# A helical minibinder against a DUF5655 domain

An aspartate on a helix of the target, a DUF5655 domain-containing protein from Nonomuraea, faced a pair of binder arginines in the starting complex. Beside this charged spot lay leucines, aromatic rings and a valine-rich loop. All structures and binding outcomes described here came from computer prediction, and none was tested in an assay.

Target sequence: MTDLLTDAPELTPADLIRDAIELMRTTWRVRGDFVIGRLTTSYGFCPMGAISAIAGDVFVSGRPTVRVPLVRHTAAWLVSFHRLPRCREEREKNRSIPRLAYMRVAEWTDTFTEAQDDDLYAALEAAATAWQPSTTKVGATANRKRKS

Starting binder, 87 residues: MKKSEELQKLLEKSPALTFMIGLNMQVVLDGKMDLKTLAKMIERRSKKRAKEIMKLIEETFEKGEAEEFIKYAEKKYEELAKEYLKQ

Folding the sequences together gives this model.
Amino acid sequence: MTDLLTDAPELTPADLIRDAIELMRTTWRVRGDFVIGRLTTSYGFCPMGAISAIAGDVFVSGRPTVRVPLVRHTAAWLVSFHRLPRCREEREKNRSIPRLAYMRVAEWTDTFTEAQDDDLYAALEAAATAWQPSTTKVGATANRKRKS
Amino acid sequence: MKKSEELQKLLEKSPALTFMIGLNMQVVLDGKMDLKTLAKMIERRSKKRAKEIMKLIEETFEKGEAEEFIKYAEKKYEELAKEYLKQ
Repeated sequence: MTDLLTDAPELTPADLIRDAIELMRTTWRVRGDFVIGRLTTSYGFCPMGAISAIAGDVFVSGRPTVRVPLVRHTAAWLVSFHRLPRCREEREKNRSIPRLAYMRVAEWTDTFTEAQDDDLYAALEAAATAWQPSTTKVGATANRKRKS
Repeated sequence: MKKSEELQKLLEKSPALTFMIGLNMQVVLDGKMDLKTLAKMIERRSKKRAKEIMKLIEETFEKGEAEEFIKYAEKKYEELAKEYLKQ
């Protein structure tokens, strides 16, 4: 968010994940869709749908646009932390497509049944807890010391 | 001016905050989330203005105007989605 009201410490992937868990716990976790419902009715979300909604991303035809950089970063973190495999489109095209990280997450979280919601939330929380700005600082510190 | 309209004006330059607040105000209205939880979410997004935003949200509920803000947020969401489709 780069508006006049978002003027201090950046929202992090961990923050989005935790807010998304809260949203799903207070509404409903769905499978097979990113979102069901409307603002004036009961909502349901998959984890990527909840992350996108909490970040203010726009959905078109029930799919998040993934235009918010933090949503893309959060999806990439989840892919990295859980070592998520290629999604269907990536498999069909036989290559990794970075902007489809959110689809890797969606396919992964759709494998959790409703009885496994708590297991899913624990897996998401583990990724949030493990997120550190410093997870890239070891490489960034080394690069900072490199002259040229 | 109505409290819901004061809230709309405060958030007019932040579609993301408008959408997030409208969504979660509906969850609060349904009795499934409390205002303290919403306040934490807002503080993460706007530390300098969180108190001001929450005050208007609370007043909007007190005046019975929450549904008006939620409908405004839905309208703004639909307008933004249409603009995205033009790209």

The aspartate was target Asp19, and its partners were Arg44 and Arg45 on binder helix 3. Binder helix 2 lay against target Leu39 and Phe45, while helix 5 followed the target loop bearing Val58 and Val60. A script chose the mutations, all in the binder. Each variant was built from, and compared with, the best design so far, here called the working design.

## L23Q

Binder Leu23, on helix 2, rested against target Leu23, Leu39 and Phe45. Relative to the working design, L23Q made a poorer predicted binder and was dropped. The variant could not be placed on the target with confidence. Glutamine probably lacked leucine's fit to this nonpolar patch, where its amide would have few hydrogen-bonding partners.

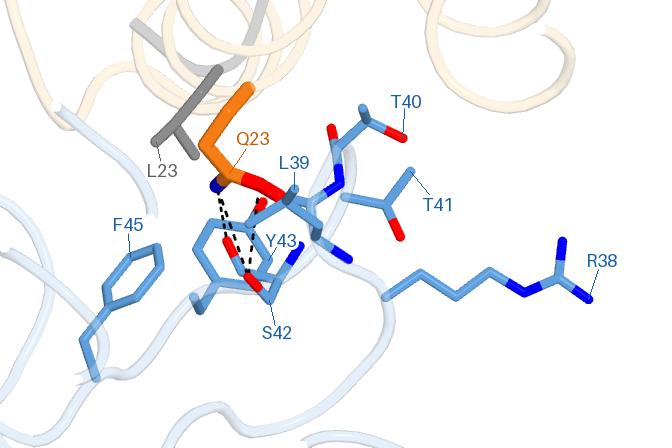
L23Q near target Leu39, Tyr43 and Phe45, with the old side chain gray, the new one orange and target residues blue. In every panel, a dashed line is a polar contact in that particular model; the text follows the consensus of the predictions, so the two can differ.

## A16R and Y77F

Binder Ala16, on helix 2, grazed target Met1, Ala55 and Gly56. Tyr77, on helix 5, lay against target Val58 and Phe59 and hydrogen-bonded to the Phe59 backbone. With A16R and Y77F, predicted binding was essentially unaffected, and the pair was not kept.

Arg16 reached target Val68 and bonded to the Gly56 backbone. Phe77 touched target Asp57 and Val58 but, lacking a hydroxyl, gave up the bond to Phe59. A gain may have offset a loss, or neither may have mattered much.

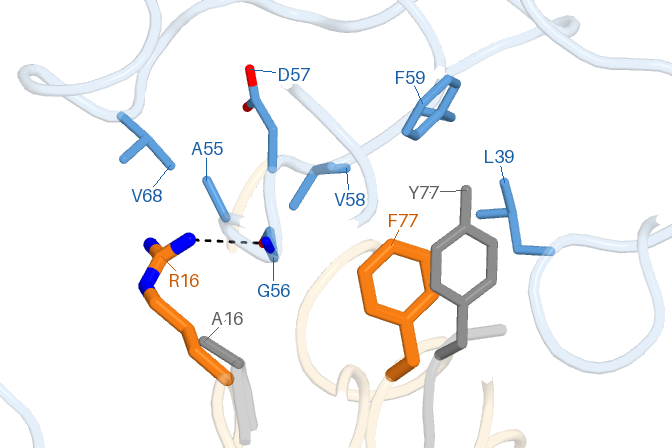
Y77F and A16R beside target Gly56, Val58, Phe59 and Val68.

## K32A and L80R

Binder Lys32, in a loop, touched target Thr26, and Leu80, on helix 5, brushed target Val58. When introduced together, K32A and L80R improved predicted binding, and both entered the working design.

Ala32 still met Thr26. Arg80 laid its side chain against Val58 and hydrogen-bonded to the backbone of target Gly56. Arginine's nonpolar stem and polar tip plausibly suited this loop, although neither mutation was tried alone.

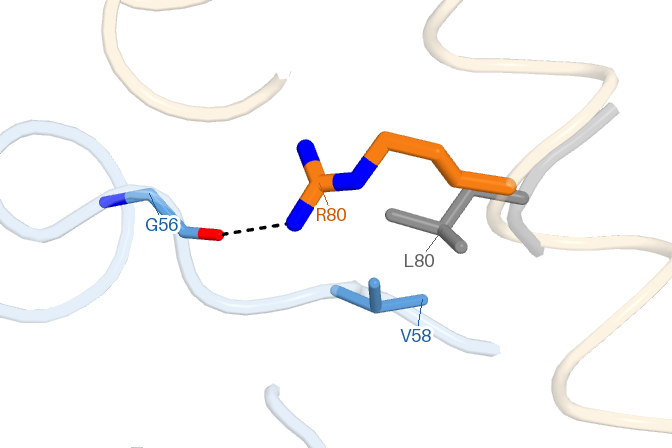
L80R beside target Gly56 and Val58.

## L11Y and R45E

Binder Leu11, on helix 1, had no lasting target contact. Arg45 formed a salt bridge with target Asp19, bonded to the Ile54 backbone and leaned on the target's own Leu11. In this binder, L11Y with R45E sharply reduced predicted binding and was discarded.

No reliable complex emerged. Glutamate would set a negative charge against Asp19 and could not donate arginine's hydrogen bond, making R45E the likelier cause.

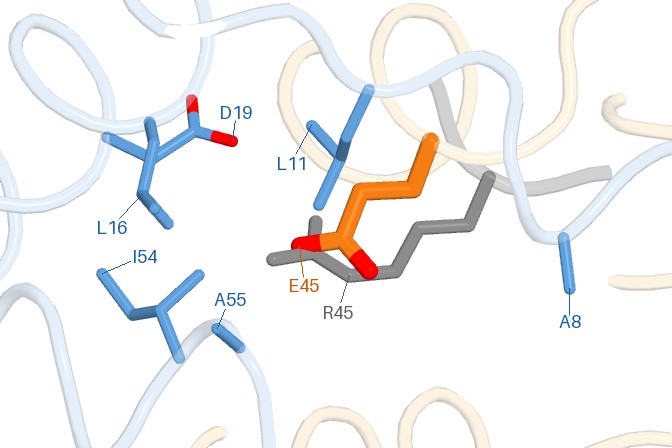
R45E near target Leu11, Asp19 and Ile54.

## K9V and R45F

Binder Lys9, on helix 1, made no steady contact, while Arg45 linked target Asp19 to the Ile54 backbone. By the model's reckoning, the K9V and R45F variant was a much weaker binder than the working design, which stood.

Its position on the target was uncertain. Phenylalanine brought no repelling charge, so simply losing arginine's polar bonds may have been enough.

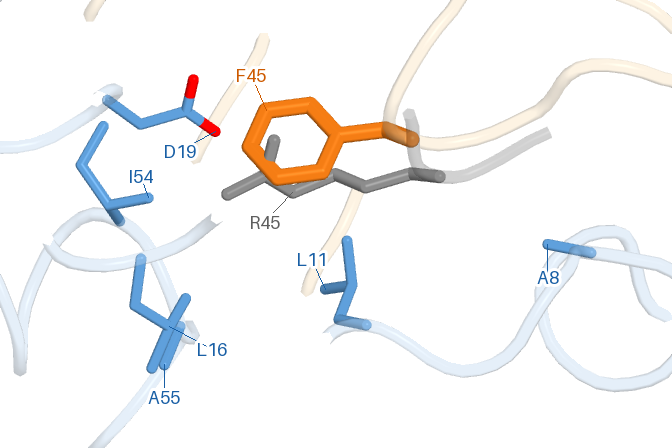
R45F, laid onto the earlier design's pose, near target Leu11, Asp19 and Ile54.

## L10W and R45F

Binder Leu10, on helix 1, had no regular target partner, in contrast to Arg45 with its bridge to target Asp19. Relative to the working design, L10W with R45F made a far poorer predicted binder and was set aside.

Again the binding mode was unresolved. A similar result with a different companion mutation strengthened the suspicion that R45F was responsible.

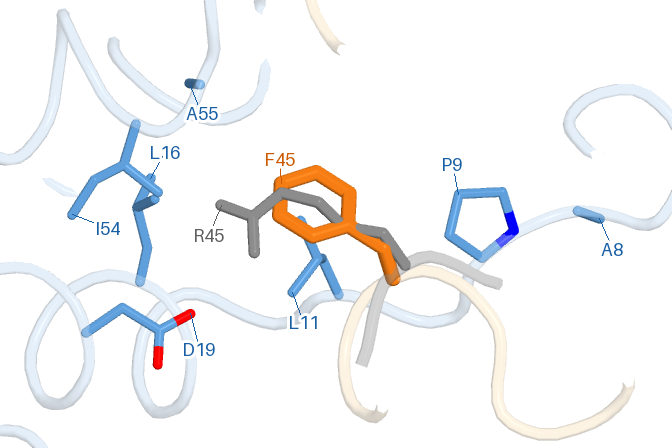
R45F among target Leu11, Leu16, Asp19 and Ile54.

## K9F, L23M and E78V

Binder Lys9 had no settled contact, Leu23 sat against target Leu39, Tyr43 and Phe45, and Glu78, on helix 5, paired with target Arg38. With K9F, L23M and E78V, predicted binding suffered greatly, and none was retained.

The model offered no trustworthy placement. Valine could not preserve the salt bridge, and methionine, though nonpolar, may have fitted less well than branched leucine. Their effects could not be separated from each other or from K9F.

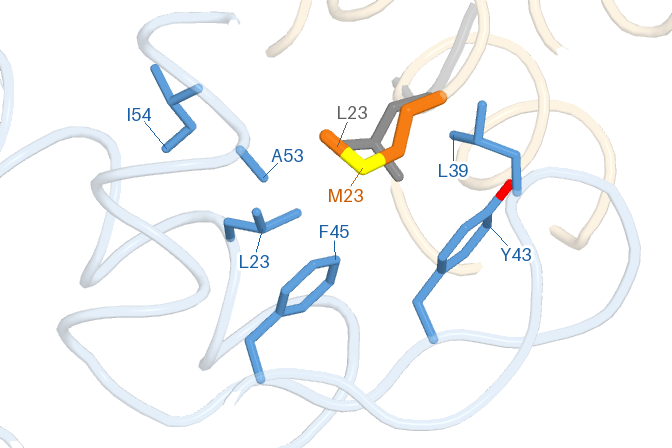
L23M near target Leu39, Tyr43 and Phe45.

## A81K

Binder Ala81, on helix 5, only skimmed target Val58 and Phe59. When introduced into this binder, A81K greatly improved predicted binding and joined the working design.

Lys81 made fuller contact with Val58 and formed no salt bridge. Its methylene chain probably covered surface that alanine could not reach, and its positive charge may have suited an acidic neighborhood. The gain belonged to this mutation alone, though the modest change in contacts hardly explained its size.

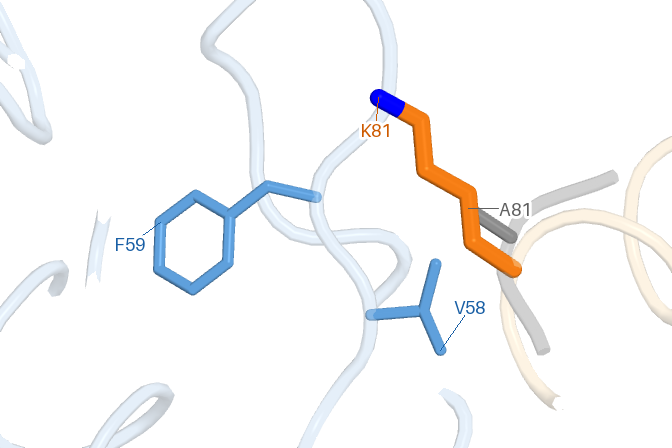
A81K beside target Val58 and Phe59.

## Q26V, R45G and Y77V

Binder Gln26, on helix 2, grazed target Thr40, Thr41 and Tyr43. Arg45 held target Asp19 and the Ile54 backbone, and Tyr77 touched target Leu39 and Val58 while bonding to the Phe59 backbone. Together, Q26V, R45G and Y77V severely reduced predicted binding and were rejected.

No dependable pose was found. Polar anchors had been removed from separate parts of the interface, and glycine may also have loosened helix 3.

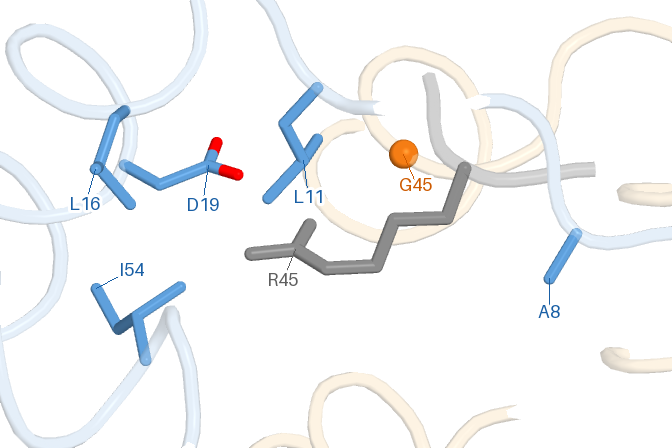
R45G near target Leu11, Asp19 and Ile54.

## A16R, N24V and A32K

Binder Ala16 touched target Leu5, Asn24 on helix 2 brushed target Leu23, and Ala32 met target Thr26. By the model's reckoning, the variant with A16R, N24V and A32K was a stronger binder, and it became the working design.

Arg16 lay against target Gly56 and Val68, Val24 grazed target Ile54, and the restored Lys32 stayed on Thr26. Binder Met20 gained contact with Ile54, while Phe19 left target Leu39 and Ala53. Helix 2 may have settled more favorably, but no single mutation could be credited, and A16R had earlier brought no net gain alongside Y77F.

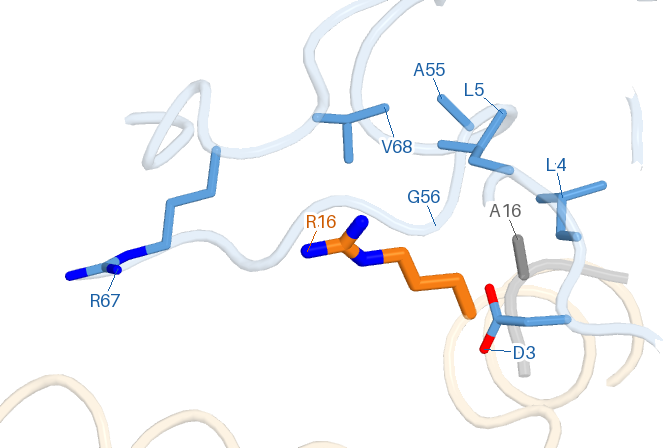
A16R near target Leu5, Gly56 and Val68.

## L10E, V24Y and Y84F

Binder Leu10 lacked a steady contact, Val24 just reached target Ile54, and Tyr84, on helix 5, covered target Val58, Val60, Thr65 and Arg67. Relative to the working design, L10E, V24Y and Y84F made a far poorer predicted binder and were not adopted.

Glu10 found no partner, and Phe84 kept the tyrosine's contacts except Val58. Tyr24 pressed against target Leu23 and Ile54, while binder Met41 lost Ile54. The larger ring may have crowded its neighbors, although the missing hydroxyl at position 84 or the new charge in helix 1 could also have contributed.

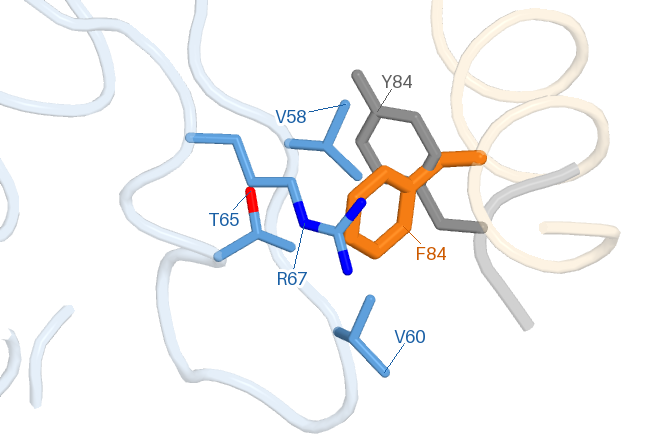
Y84F beside target Val58, Val60, Thr65 and Arg67.

## F19M, L23D and E74L

On binder helix 2, Phe19 touched target Gly56 and Val58, and Leu23 touched target Tyr43, Phe45 and Ala53. Glu74, on helix 5, met target Leu39. With F19M, L23D and E74L, predicted binding suffered, so the working design was unchanged.

Leu74 still met Leu39, but Met19 kept only Gly56, and binder Arg80 also lost Val58. Asp23 left the aromatic patch, forming a salt bridge with target Arg38 and a bond to the Leu39 backbone. The new polar bonds apparently did not repay the lost packing.

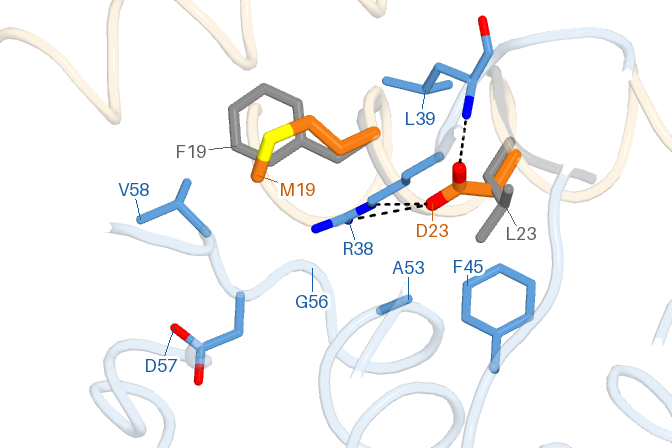
L23D and F19M near target Arg38, Leu39, Phe45, Gly56 and Val58.

## R45S, R49M and A73L

Binder Arg45 engaged target Leu11, Asp19 and Ile54, whereas Arg49 on helix 4 and Ala73 on helix 5 had no stable contacts. When introduced together, R45S, R49M and A73L badly impaired predicted binding and were discarded.

Ser45 kept only Leu11, Met49 found no partner, and Leu73 brushed target Thr40. The binder shifted, and Arg16 lost target Gly56 and Val68. Serine, uncharged and short, probably could not take over arginine's anchoring role.

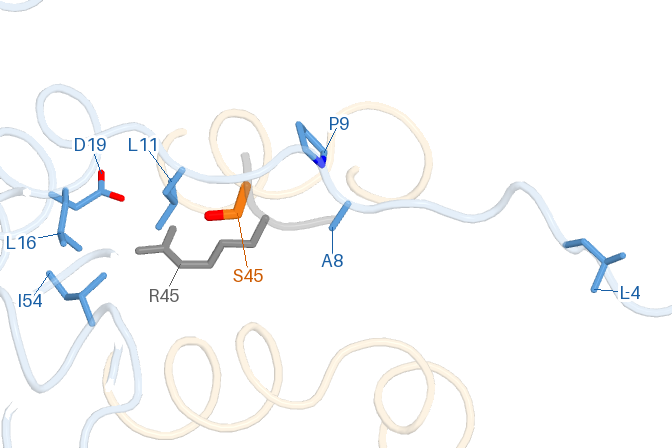
R45S near target Leu11, Asp19 and Ile54.

## R16E, M33Q and Y77W

Binder Arg16 lay against target Gly56 and Val68, the loop residue Met33 touched target Thr26, and Tyr77 met target Val58 and bonded to the Phe59 backbone. In this binder, R16E, M33Q and Y77W greatly reduced predicted binding, and none was kept.

The pose moved. Gln33 stayed on Thr26, but Glu16 merely skimmed target Ile54, Ala55 and Gly56. Trp77 spread across target Leu39 and Gly56 to Val58 without the hydrogen bond. Its bulk may have displaced the binder, and glutamate may have been unwelcome near target Asp57.

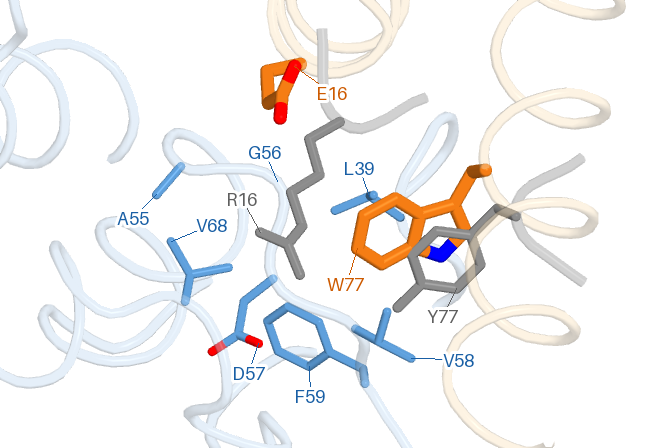
R16E and Y77W near target Gly56, Asp57, Val58, Phe59 and Val68.

## R49Q

Binder Arg49 made no consistent contact with the target. By the model's reckoning, the R49Q variant was about as good a binder as the working design, and it was not carried forward.

Gln49 touched target Leu4, and binder Glu74 traded target Leu39 for Thr40 and a salt bridge with Arg38. Position 49 seemed peripheral, and the added contacts brought no evident benefit.

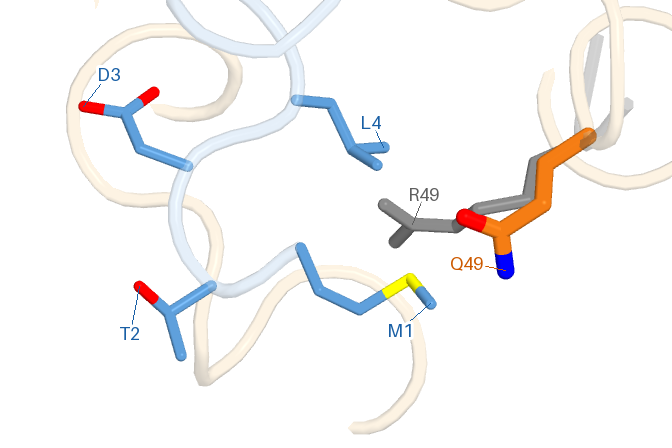
R49Q near target Asp3 and Leu4.

## P15I and R45F

Binder Pro15, on helix 2, grazed target Asp3, and Arg45 bridged to target Asp19 and bonded to the Ile54 backbone. Relative to the working design, P15I with R45F made a much poorer predicted binder and was dropped.

Ile15 had no steady partner. In a shifted pose, Phe45 of the binder rested on target Leu11 and Ile54 but made neither polar bond. Nonpolar contact seemed an inadequate substitute, although losing the proline may have added to the cost.

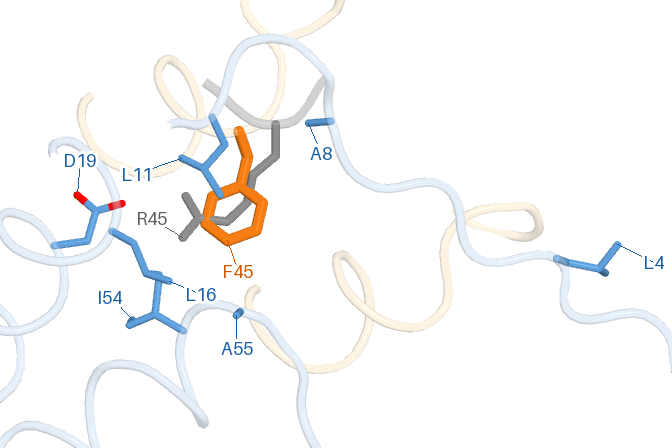
R45F among target Leu11, Asp19 and Ile54.

## L10W, R16V and A73F

Binder Leu10 and Ala73 had no regular contacts, while Arg16 reached target Gly56 and Val68. With L10W, R16V and A73F, predicted binding suffered, and the working design stood.

Trp10 brushed target Leu4 and Phe73 met target Thr40. Val16 only grazed target Ala55, and binder Leu23 lost target Phe45. The rings added at the margins apparently did not make up for the shorter reach at position 16 and the altered central packing.

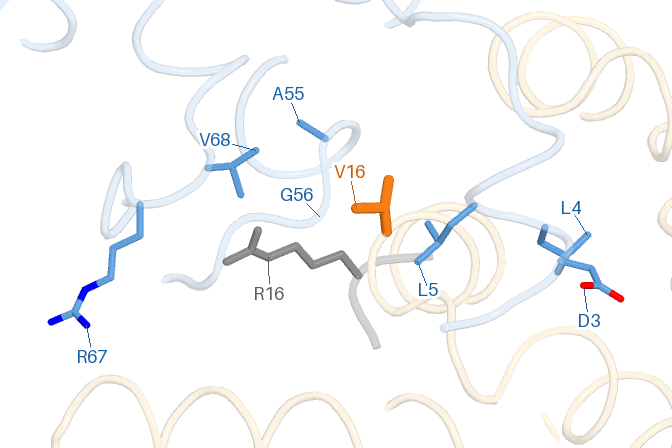
R16V near target Ala55, Gly56 and Val68.

## K13R, R16N and V24I

Binder Lys13, in a loop, skimmed target Asp3, Arg16 touched target Gly56 and Val68, and Val24 grazed target Ile54. When introduced together, K13R, R16N and V24I impaired predicted binding and were not retained.

Arg13 formed a backbone-to-backbone bond with target Leu4, Asn16 bonded through its backbone to Asp3, and Ile24 lightly touched target Leu23 and Ile54. Contacts with the target's possibly flexible amino terminus may have been worth less than those Arg16 had made.

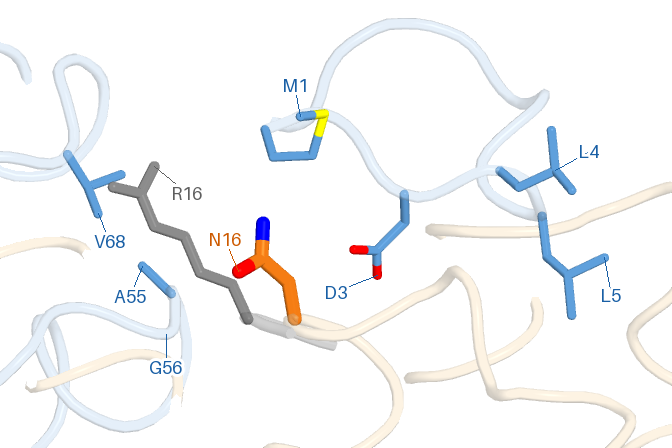
R16N near target Asp3, Gly56 and Val68.

## What the target favored

The best design overall was the working design reached with A16R, N24V and A32K. It differed from the start by A16R, N24V, L80R and A81K, had a confidently modelled interface, and was predicted to bind far better.

Final binder: MKKSEELQKLLEKSPRLTFMIGLVMQVVLDGKMDLKTLAKMIERRSKKRAKEIMKLIEETFEKGEAEEFIKYAEKKYEERKKEYLKQ

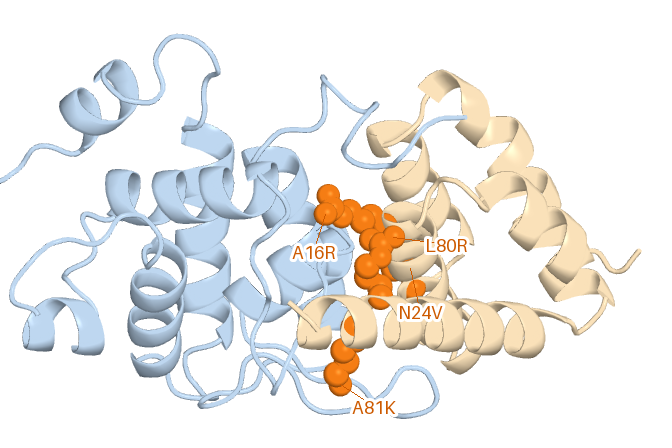
The final complex, with the target pale blue, the binder pale orange and side chains that differ from the start as orange spheres.

The predictions most consistently favored arginine at binder position 45, joining target Asp19 to the Ile54 backbone, with Arg44 alongside pairing with target Asp15 and Asp19. Every variant that replaced Arg45 fared far worse, though each carried other mutations. On helix 2, they favored leucine at position 23 against target Tyr43, Phe45 and Ala53, and the long arginine at position 16 reaching target Gly56 and Val68. Binder Phe19, Met20 and a small Val24 supplied nonpolar contact nearby.

Along the target loop around Val58 and Val60, the predictions favored long, basic side chains at binder positions 80 and 81, with the clearest evidence for Lys81. Tyrosines at 77 and 84 flanked them, although phenylalanine at 77 was tolerated alongside A16R. The changes to avoid, by these predictions, were removing Arg45, putting polar residues at 23, shortening Arg16 and, less certainly, placing bulkier rings at 24 or 77. Extra contacts with the target's amino terminus never accompanied a predicted gain.